A helical surface that mixes exposed hydrocarbon with charged groups asks two things of a partner: to cover the nonpolar side chains, and to do so without burying a charge unpaired. The target here, a bacterial Arc-like DNA binding domain-containing protein, posed this problem to a series of variants of a 71-residue minibinder. Every structure was predicted, and every binding outcome was inferred from those models rather than measured.

Target sequence: MDKNKIIKSVKRQEEEKVAVSLKLPASLKEQLQKLGEKESISMNSLIVATLHSLIDDDCGKELREAKSLLLEFYSRIVHDIEGIEKHGLDADNIVYYTKAVDMKKQIEALRGV

Starting binder: NRHFPYSYRELLRMAKEKARRLKEAHRAGASSRDLKRMFDDLYDTVSDAAQAAASYDEAEEAFQILLEVVQ

Predicted complex (target, then binder):
Amino acid sequence: MDKNKIIKSVKRQEEEKVAVSLKLPASLKEQLQKLGEKESISMNSLIVATLHSLIDDDCGKELREAKSLLLEFYSRIVHDIEGIEKHGLDADNIVYYTKAVDMKKQIEALRGV
Amino acid sequence: NRHFPYSYRELLRMAKEKARRLKEAHRAGASSRDLKRMFDDLYDTVSDAAQAAASYDEAEEAFQILLEVVQ
């Protein structure tokens, strides 16, 4: 028995399946059944592969998390800028204001990641 | 205000440490809720540092700490 057969056997042993119950809209179930019939893939295998693709989307996950913090940064800095503009610029806030506006522009350039 | 005032250098040091902790928590798989809470705390410290800055370069250095975290 070669190494590849042993490795495949170990990997299959590590991918145990457990039963779960899902309630799907009837139209979605029918679409999955139709797709599975077209591709000769069971509905279970199709669902599992789709969920693996979602979970293994490291780039999309990283983008969602970075985008969430980027949006929080933008919201906070816009609020602070608008507060200063509403109350007026002075010697105490001009340094902060100037660089906050520059940072807001840099954040806007990062949009679309 | 009710809070003990900190110098720019103290606030900048605090901000760098908070940013380091946030980056470590992200690598360790912390929840979005925990990361946002840590980010809000970091933002407050950076904002205080930038307000305490005596120069444009100091304020920019403070804001760059936040930018590094969101990239």
């Amino acid at each position: 028995m070669d190494k590849n057969k042993i490795i495949k056997s170990v990997k299959r042993q590590e991918e145990e399946k457990v039963a779960v119950s899902l309630k799907l809209p009837a139209s979605l179930k029918e679409q999955l059944q139709k797709l599975g019939e077209k591709e000769s893939i069971s509905m279970n295998s199709l669902i599992v592969a789709t969920l693996h693709s979602l979970i293994d989307d490291d780039c999309g996950k990283e983008l969602r998390e970075a985008k969430s913090l980027l949006l929080e940064f933008y919201s906070r800095i816009v609020h602070d800028i608008e507060g200063i503009e509403k109350h007026g610029l002075d010697a105490d806030n001009i340094v902060y204001y100037t660089k906050a506006v520059d940072m807001k522009k840099q954040i806007e350039a990062l949009r679309g990641v | 205000n009710r809070h003990f005032p900190y110098s720019y250098r103290e606030l900048l040091r605090m901000a760098k440490e908070k940013a380091r902790r946030l980056k470590e928590a992200h690598r360790a798989g912390a929840s979005s809720r925990d990361l946002k809470r840590m980010f809000d705390d970091l933002y407050d410290t950076v904002s205080d540092a930038a307000q305490a800055a005596a120069s444009y370069d100091e304020a920019e250095e403070a804001f760059q700490i936040l930018l590094e975290v969101v990239q």

The binder's second helix laid Phe39 and Tyr43 against target Phe73, while its Asp40 and Asp44 formed salt bridges with target Arg76. Its third helix presented a largely nonpolar stripe running from Tyr56 to Val70. Each step was made on, and compared with, the parent sequence, meaning the best design up to that point.

The first step combined K36F and A50L in the second helix and was predicted to be severely damaging. Binder Lys36 had only grazed target Leu69, whereas binder Ala50 had rested against target Tyr96. The variant could not be placed reliably on the target, and the effects of the two swaps could not be separated.

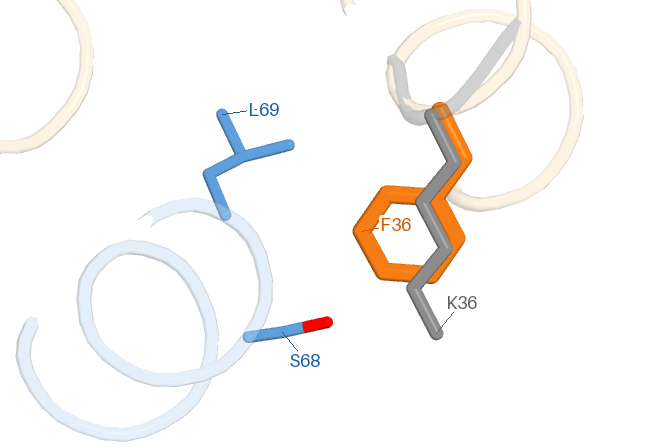
K36F overlaid on the parent's pose near target Ser68 and Leu69, with the old side chain gray, the new one orange and target residues blue. Here and below, any dashes link polar atoms that lie close in one sampled model; the text counts only contacts that most of the models share.

Q71F, at the binder's C-terminus, was expected to reduce affinity. Phenylalanine lay against target Leu110, as glutamine had. Binder Leu67 gained contact with target Phe73 while binder Val70 lost it, and the hydrogen bond from binder Gln64 to target Gln106 disappeared. The ring may have unsettled the third helix without finding a new partner.

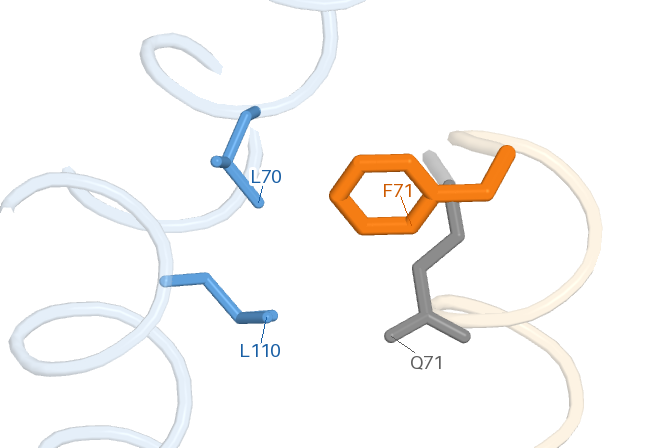
Q71F beside target Leu70 and Leu110.

With F63S and V69A, both in the third helix, predicted affinity fell steeply. Binder Phe63 had nestled among target Ile77, Tyr96, Lys99, Ala100 and Met103, while binder Val69 scarcely reached target Leu69. No dependable complex emerged. Replacing a well-enclosed ring with a small polar group was the likelier cause, although neither swap was tested alone.

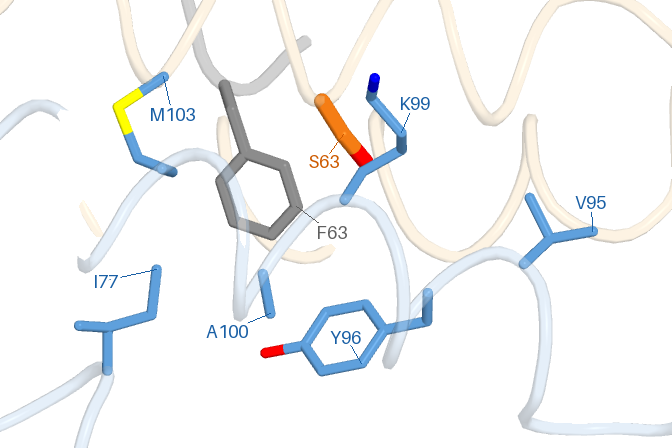
F63S overlaid on the parent's pose among target Ile77, Tyr96, Lys99 and Met103.

V70Y was predicted to be very harmful. Near the end of the third helix, the valine had fitted against target Leu69, Leu70 and Phe73. Tyrosine left the binding mode uncertain, perhaps because this nonpolar patch could accommodate neither its length nor its hydroxyl.

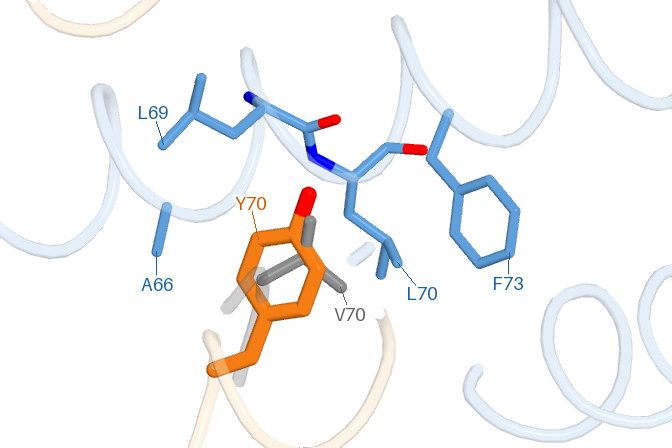
V70Y with target Ala66, Leu69, Leu70 and Phe73.

L67M, one turn earlier, was predicted to be tolerated, with essentially no change. Methionine kept leucine's contact with target Met103 and also reached target Leu110. The extra reach brought no evident advantage, so the parent sequence kept leucine.

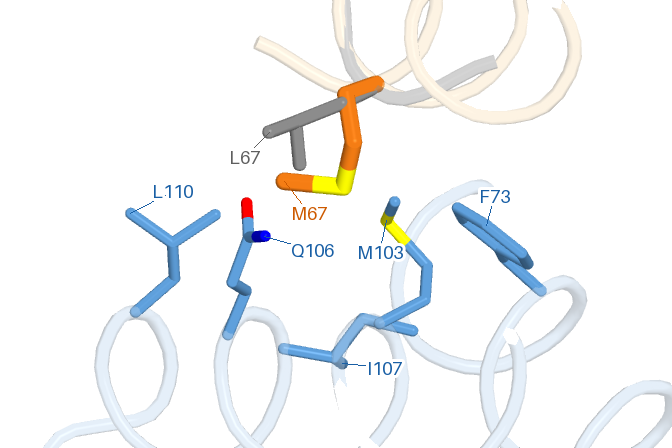
L67M near target Phe73, Met103 and Leu110.

A50M was expected to reduce affinity greatly. In place of the methyl group that had met target Tyr96, the second helix now carried a long side chain, and no convincing arrangement of the pair was found. Together with the earlier variant containing A50L, this suggested that there was little room beside the target's ring.

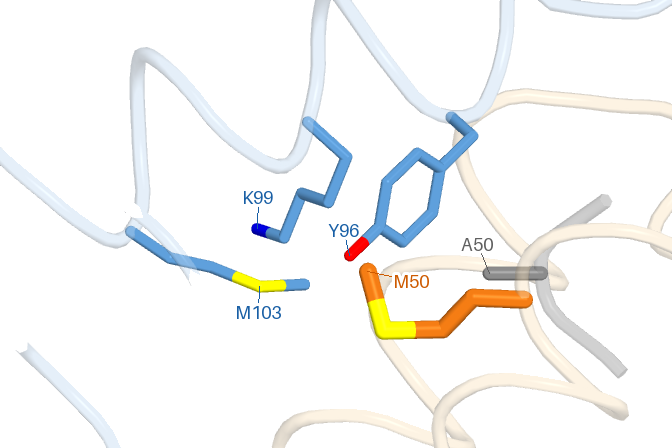
A50M with target Tyr96, Lys99 and Met103.

Pairing Y43R with L66V was predicted to be highly damaging. Binder Tyr43 had lain against target Phe73, Arg76 and Ile77, hydrogen bonding to the backbone of the latter two and to target Asp80. Binder Leu66 had met the same Phe73 from the third helix. The variant's position was unresolved. An arginine might have been repelled by target Arg76, but this step alone could not assign the blame.

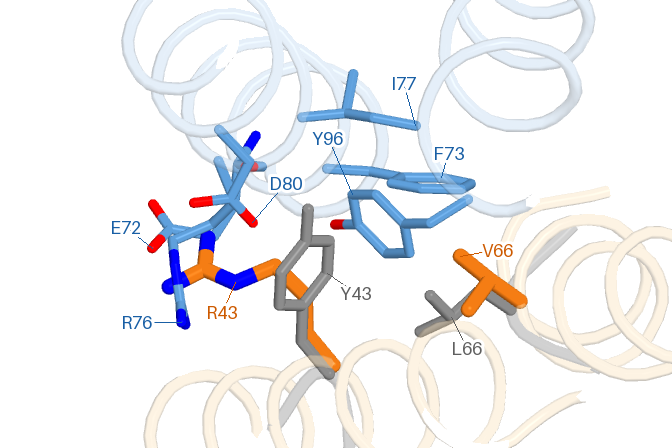
Y43R and L66V overlaid on the parent's pose near target Phe73, Arg76 and Asp80.

When L22W was combined with Y43Q, predicted affinity fell sharply. Binder Leu22, in the first helix, had made only glancing contact with target Leu69. Glutamine at binder position 43 could still offer hydrogen bonds, but lacked the ring that had covered target Phe73. The modelled complex was too uncertain to show what either new residue did.

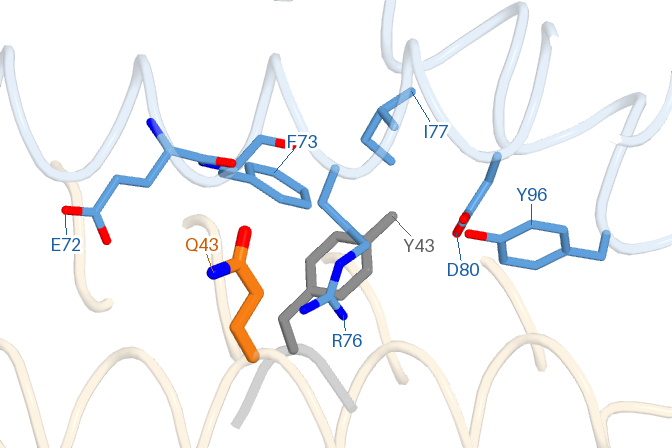
Y43Q among target Phe73, Arg76, Ile77 and Asp80.

L22W alone was predicted to be harmful. Tryptophan made fuller contact with target Leu69, and binder Phe63 gained target Phe73, but binder Gln64 lost its hydrogen bond to target Gln106. More packing thus did not ensure a better design. The milder setback also implied that Y43Q had contributed to the preceding one.

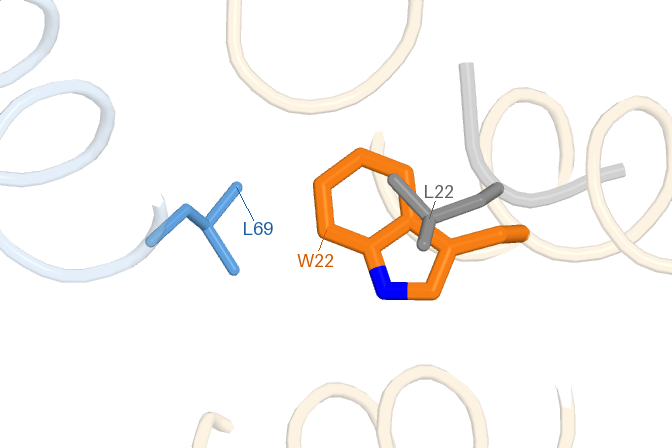
L22W beside target Leu69.

A59Q and L66W together were expected to reduce affinity severely. These third-helix positions had rested on target Lys99 and Phe73, respectively, and the variant had no well-defined placement. Both swaps added bulk where the surfaces already met, so crowding at either was plausible.

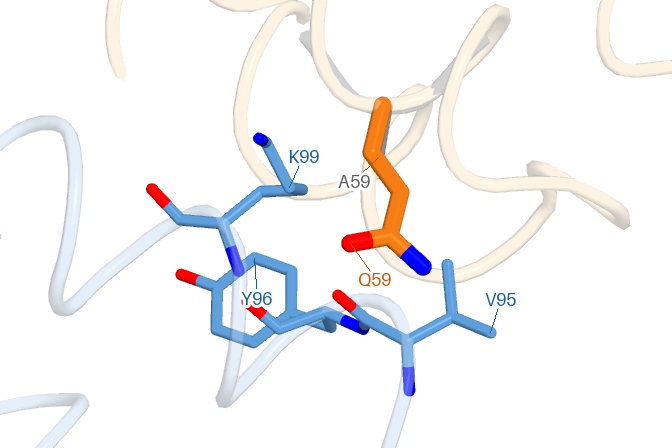
A59Q overlaid on the parent's pose near target Val95, Tyr96 and Lys99.

Y43F, which removed only a hydroxyl, was predicted to be strongly damaging. The ring still lay against target Phe73, Arg76 and Ile77, but the hydrogen bonds to target Asp80 and the nearby backbone were gone. Binder Gln64 and Gln71 also lost their respective links to target Gln106 and Leu110. Because the ring's packing survived, the comparison pointed to the hydroxyl as an anchor, probably one that satisfied polar groups at the edge of a nonpolar patch.

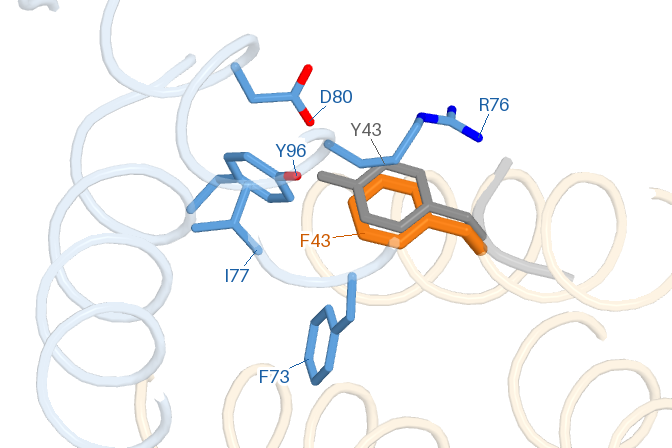
Y43F with target Phe73, Arg76, Ile77 and Asp80.

A53R, in the loop between the second and third helices, was predicted to be highly harmful. The alanine had no persistent partner on the target, and the arginine variant could not be positioned with any certainty. The contacts did not explain this result.

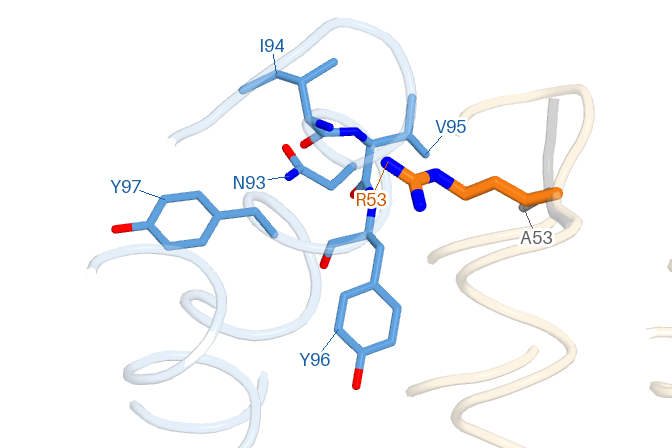
A53R overlaid on the parent's pose near target Asn93, Val95 and Tyr96.

With Y56M, at the start of the third helix, predicted affinity fell markedly. Tyrosine had spanned target Val95, Thr98 and Lys99. Methionine retained the first two but missed the lysine, and the bond between binder Gln64 and target Gln106 was again absent. A broad ring probably covered all three residues better than a narrow, flexible chain could.

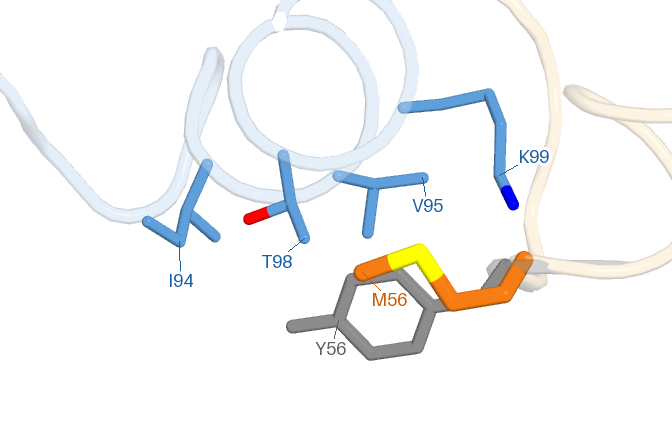
Y56M beside target Val95, Thr98 and Lys99.

The combination of Q51V and F63Y was predicted to be very harmful. Binder Gln51 and Phe63 had both touched target Tyr96, and no trustworthy geometry remained after the swaps. A hydroxyl may have been costly to bury in the phenylalanine's pocket, or valine, a poor helix former, may have weakened the second helix.

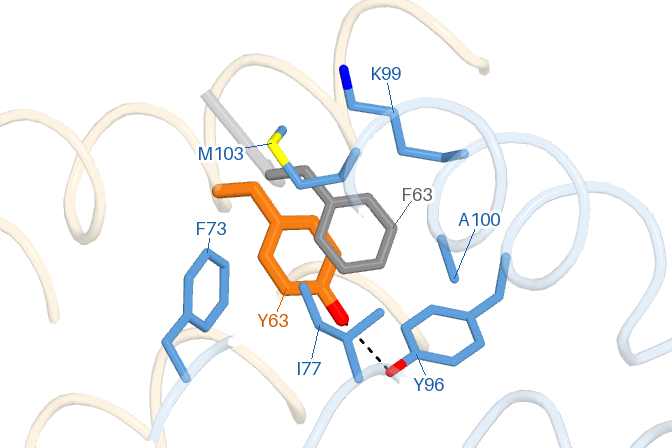
F63Y among target Ile77, Tyr96, Ala100 and Met103.

Q51W, near the end of the second helix, was predicted to be advantageous. Glutamine had met only target Tyr96, whereas tryptophan kept that contact and extended to target Ile84 and Asn93. The large, flat indole probably covered surface that the smaller amide had left exposed. This variant became the parent sequence.

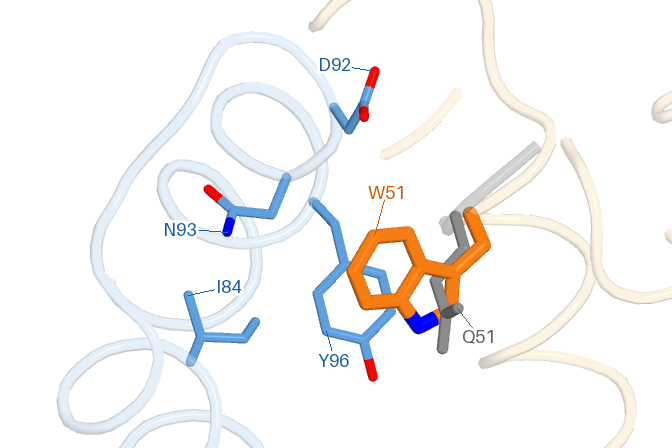
Q51W with target Ile84, Asn93 and Tyr96.

Adding S47H and Y56E was expected to reduce affinity. In the second helix, histidine lay against target Tyr96 but lacked serine's hydrogen bond to it. Glutamate at binder position 56 still touched target Lys99 but gave up Val95 and Thr98, and formed no salt bridge despite the opposite charges. Binder Tyr43 also lost its packing against target Ile77. Either swap could have been responsible.

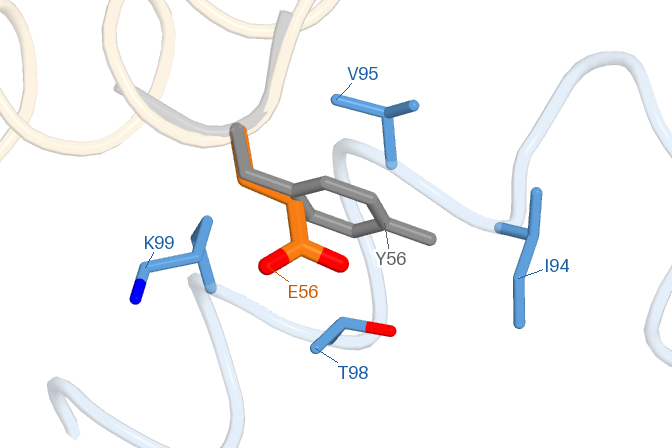
Y56E beside target Val95, Thr98 and Lys99.

A50S was predicted to be severely damaging. Serine rested against target Tyr96 as alanine had, although binder Tyr43 again lost its nonpolar contact with target Ile77. So small a change in contacts hardly accounted for the outcome. Taken with the leucine and methionine variants, it suggested a tight, water-poor site that suited neither extra bulk nor a hydroxyl.

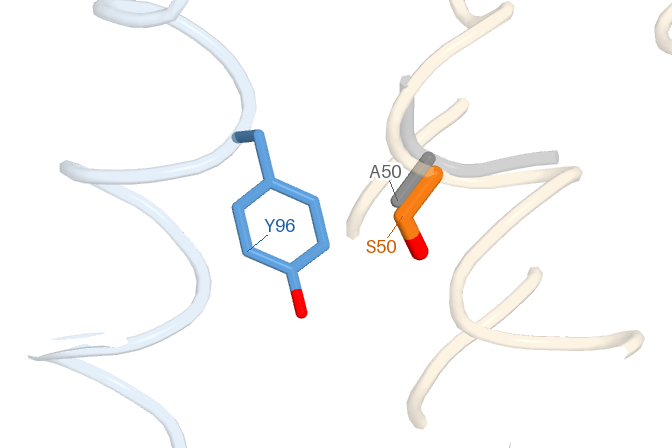
A50S beside target Tyr96.

H26L and S55D together were expected to enhance affinity. In the parent sequence, His26 of the binder's first helix had merely brushed target Glu65, whereas leucine settled against both Glu65 and Leu69. In the loop, binder Asp55 skimmed target Val95 just as serine had. Binder Leu22 and Leu35 gained packing against target Leu69 and Glu65, respectively, and the backbone of binder Gly29 formed a hydrogen bond to target Lys61. Packing was lost between binder Tyr43 and target Ile77, and between binder Val70 and target Phe73. The gains clustered near the new leucine, suggesting a closer fit at that end, but neither swap was isolated. Both entered the parent sequence.

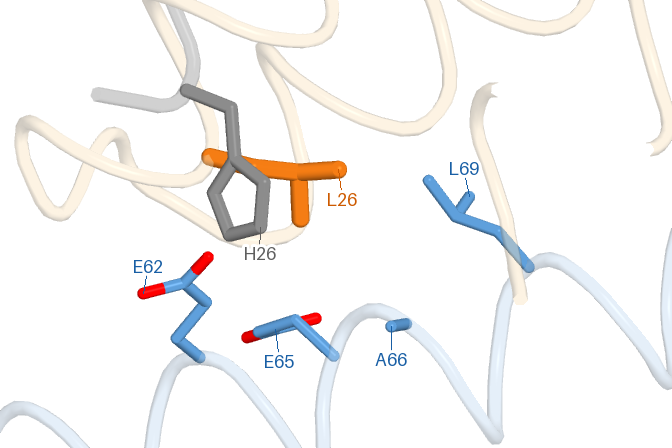
H26L near target Glu62, Glu65, Ala66 and Leu69.

L66V alone was predicted to be harmless, with no appreciable change. Valine still reached target Phe73, although binder Tyr43 lost its hydrogen bonds to the backbone of target Arg76 and Ile77. This suggested that Y43R had been the main liability in the earlier pair, though the parent sequence had since changed. Leucine was retained.

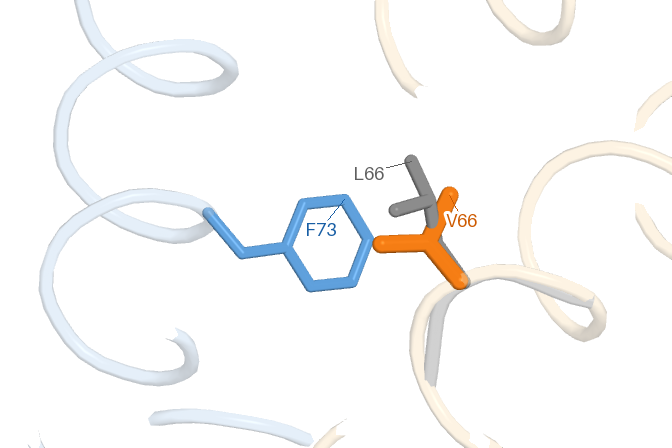
L66V beside target Phe73.

The best design of the series carried Q51W, H26L and S55D, and its predicted affinity stood far above that of the starting binder.

Final binder: NRHFPYSYRELLRMAKEKARRLKEALRAGASSRDLKRMFDDLYDTVSDAAWAAADYDEAEEAFQILLEVVQ

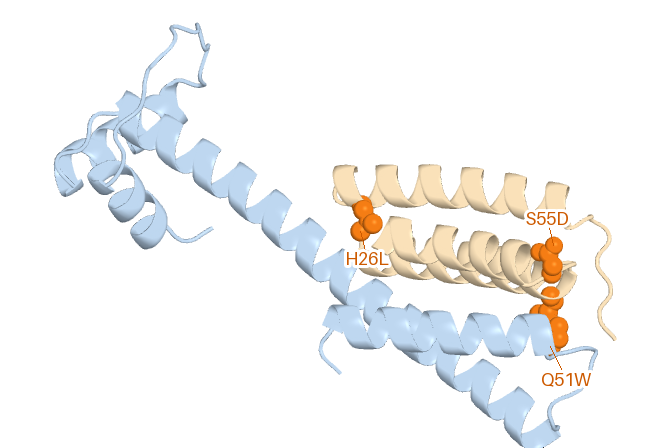
The whole final complex, with the target pale blue, the binder pale orange and the side chains changed by H26L, Q51W and S55D as orange spheres.

The predictions favored a binder that covered the target's nonpolar surface with well-fitted rings. At binder position 43 this meant tyrosine, with its ring on target Phe73 and its hydroxyl available to target Asp80. Binder Phe63 filled the pocket between target Ile77, Tyr96 and Met103, binder Tyr56 spanned target Val95, Thr98 and Lys99, and binder Trp51 extended the cover to target Ile84. At the other end, leucine at binder position 26 was favored beside target Leu69, though only tested together with Asp55. Binder Phe39 and the salt bridges from binder Asp40 and Asp44 to target Arg76, and from binder Glu60 to target Lys99, persisted but were never varied.

Elsewhere the predictions favored modest size: alanine at binder position 50, valine at 70 and leucine at 22, with some latitude for valine at 66 and methionine at 67. They disfavored bulk or a hydroxyl at position 50, the aromatic replacements tried at 22, 70 and 71, arginine in the loop at 53, and any tested departure from tyrosine at 43 or 56.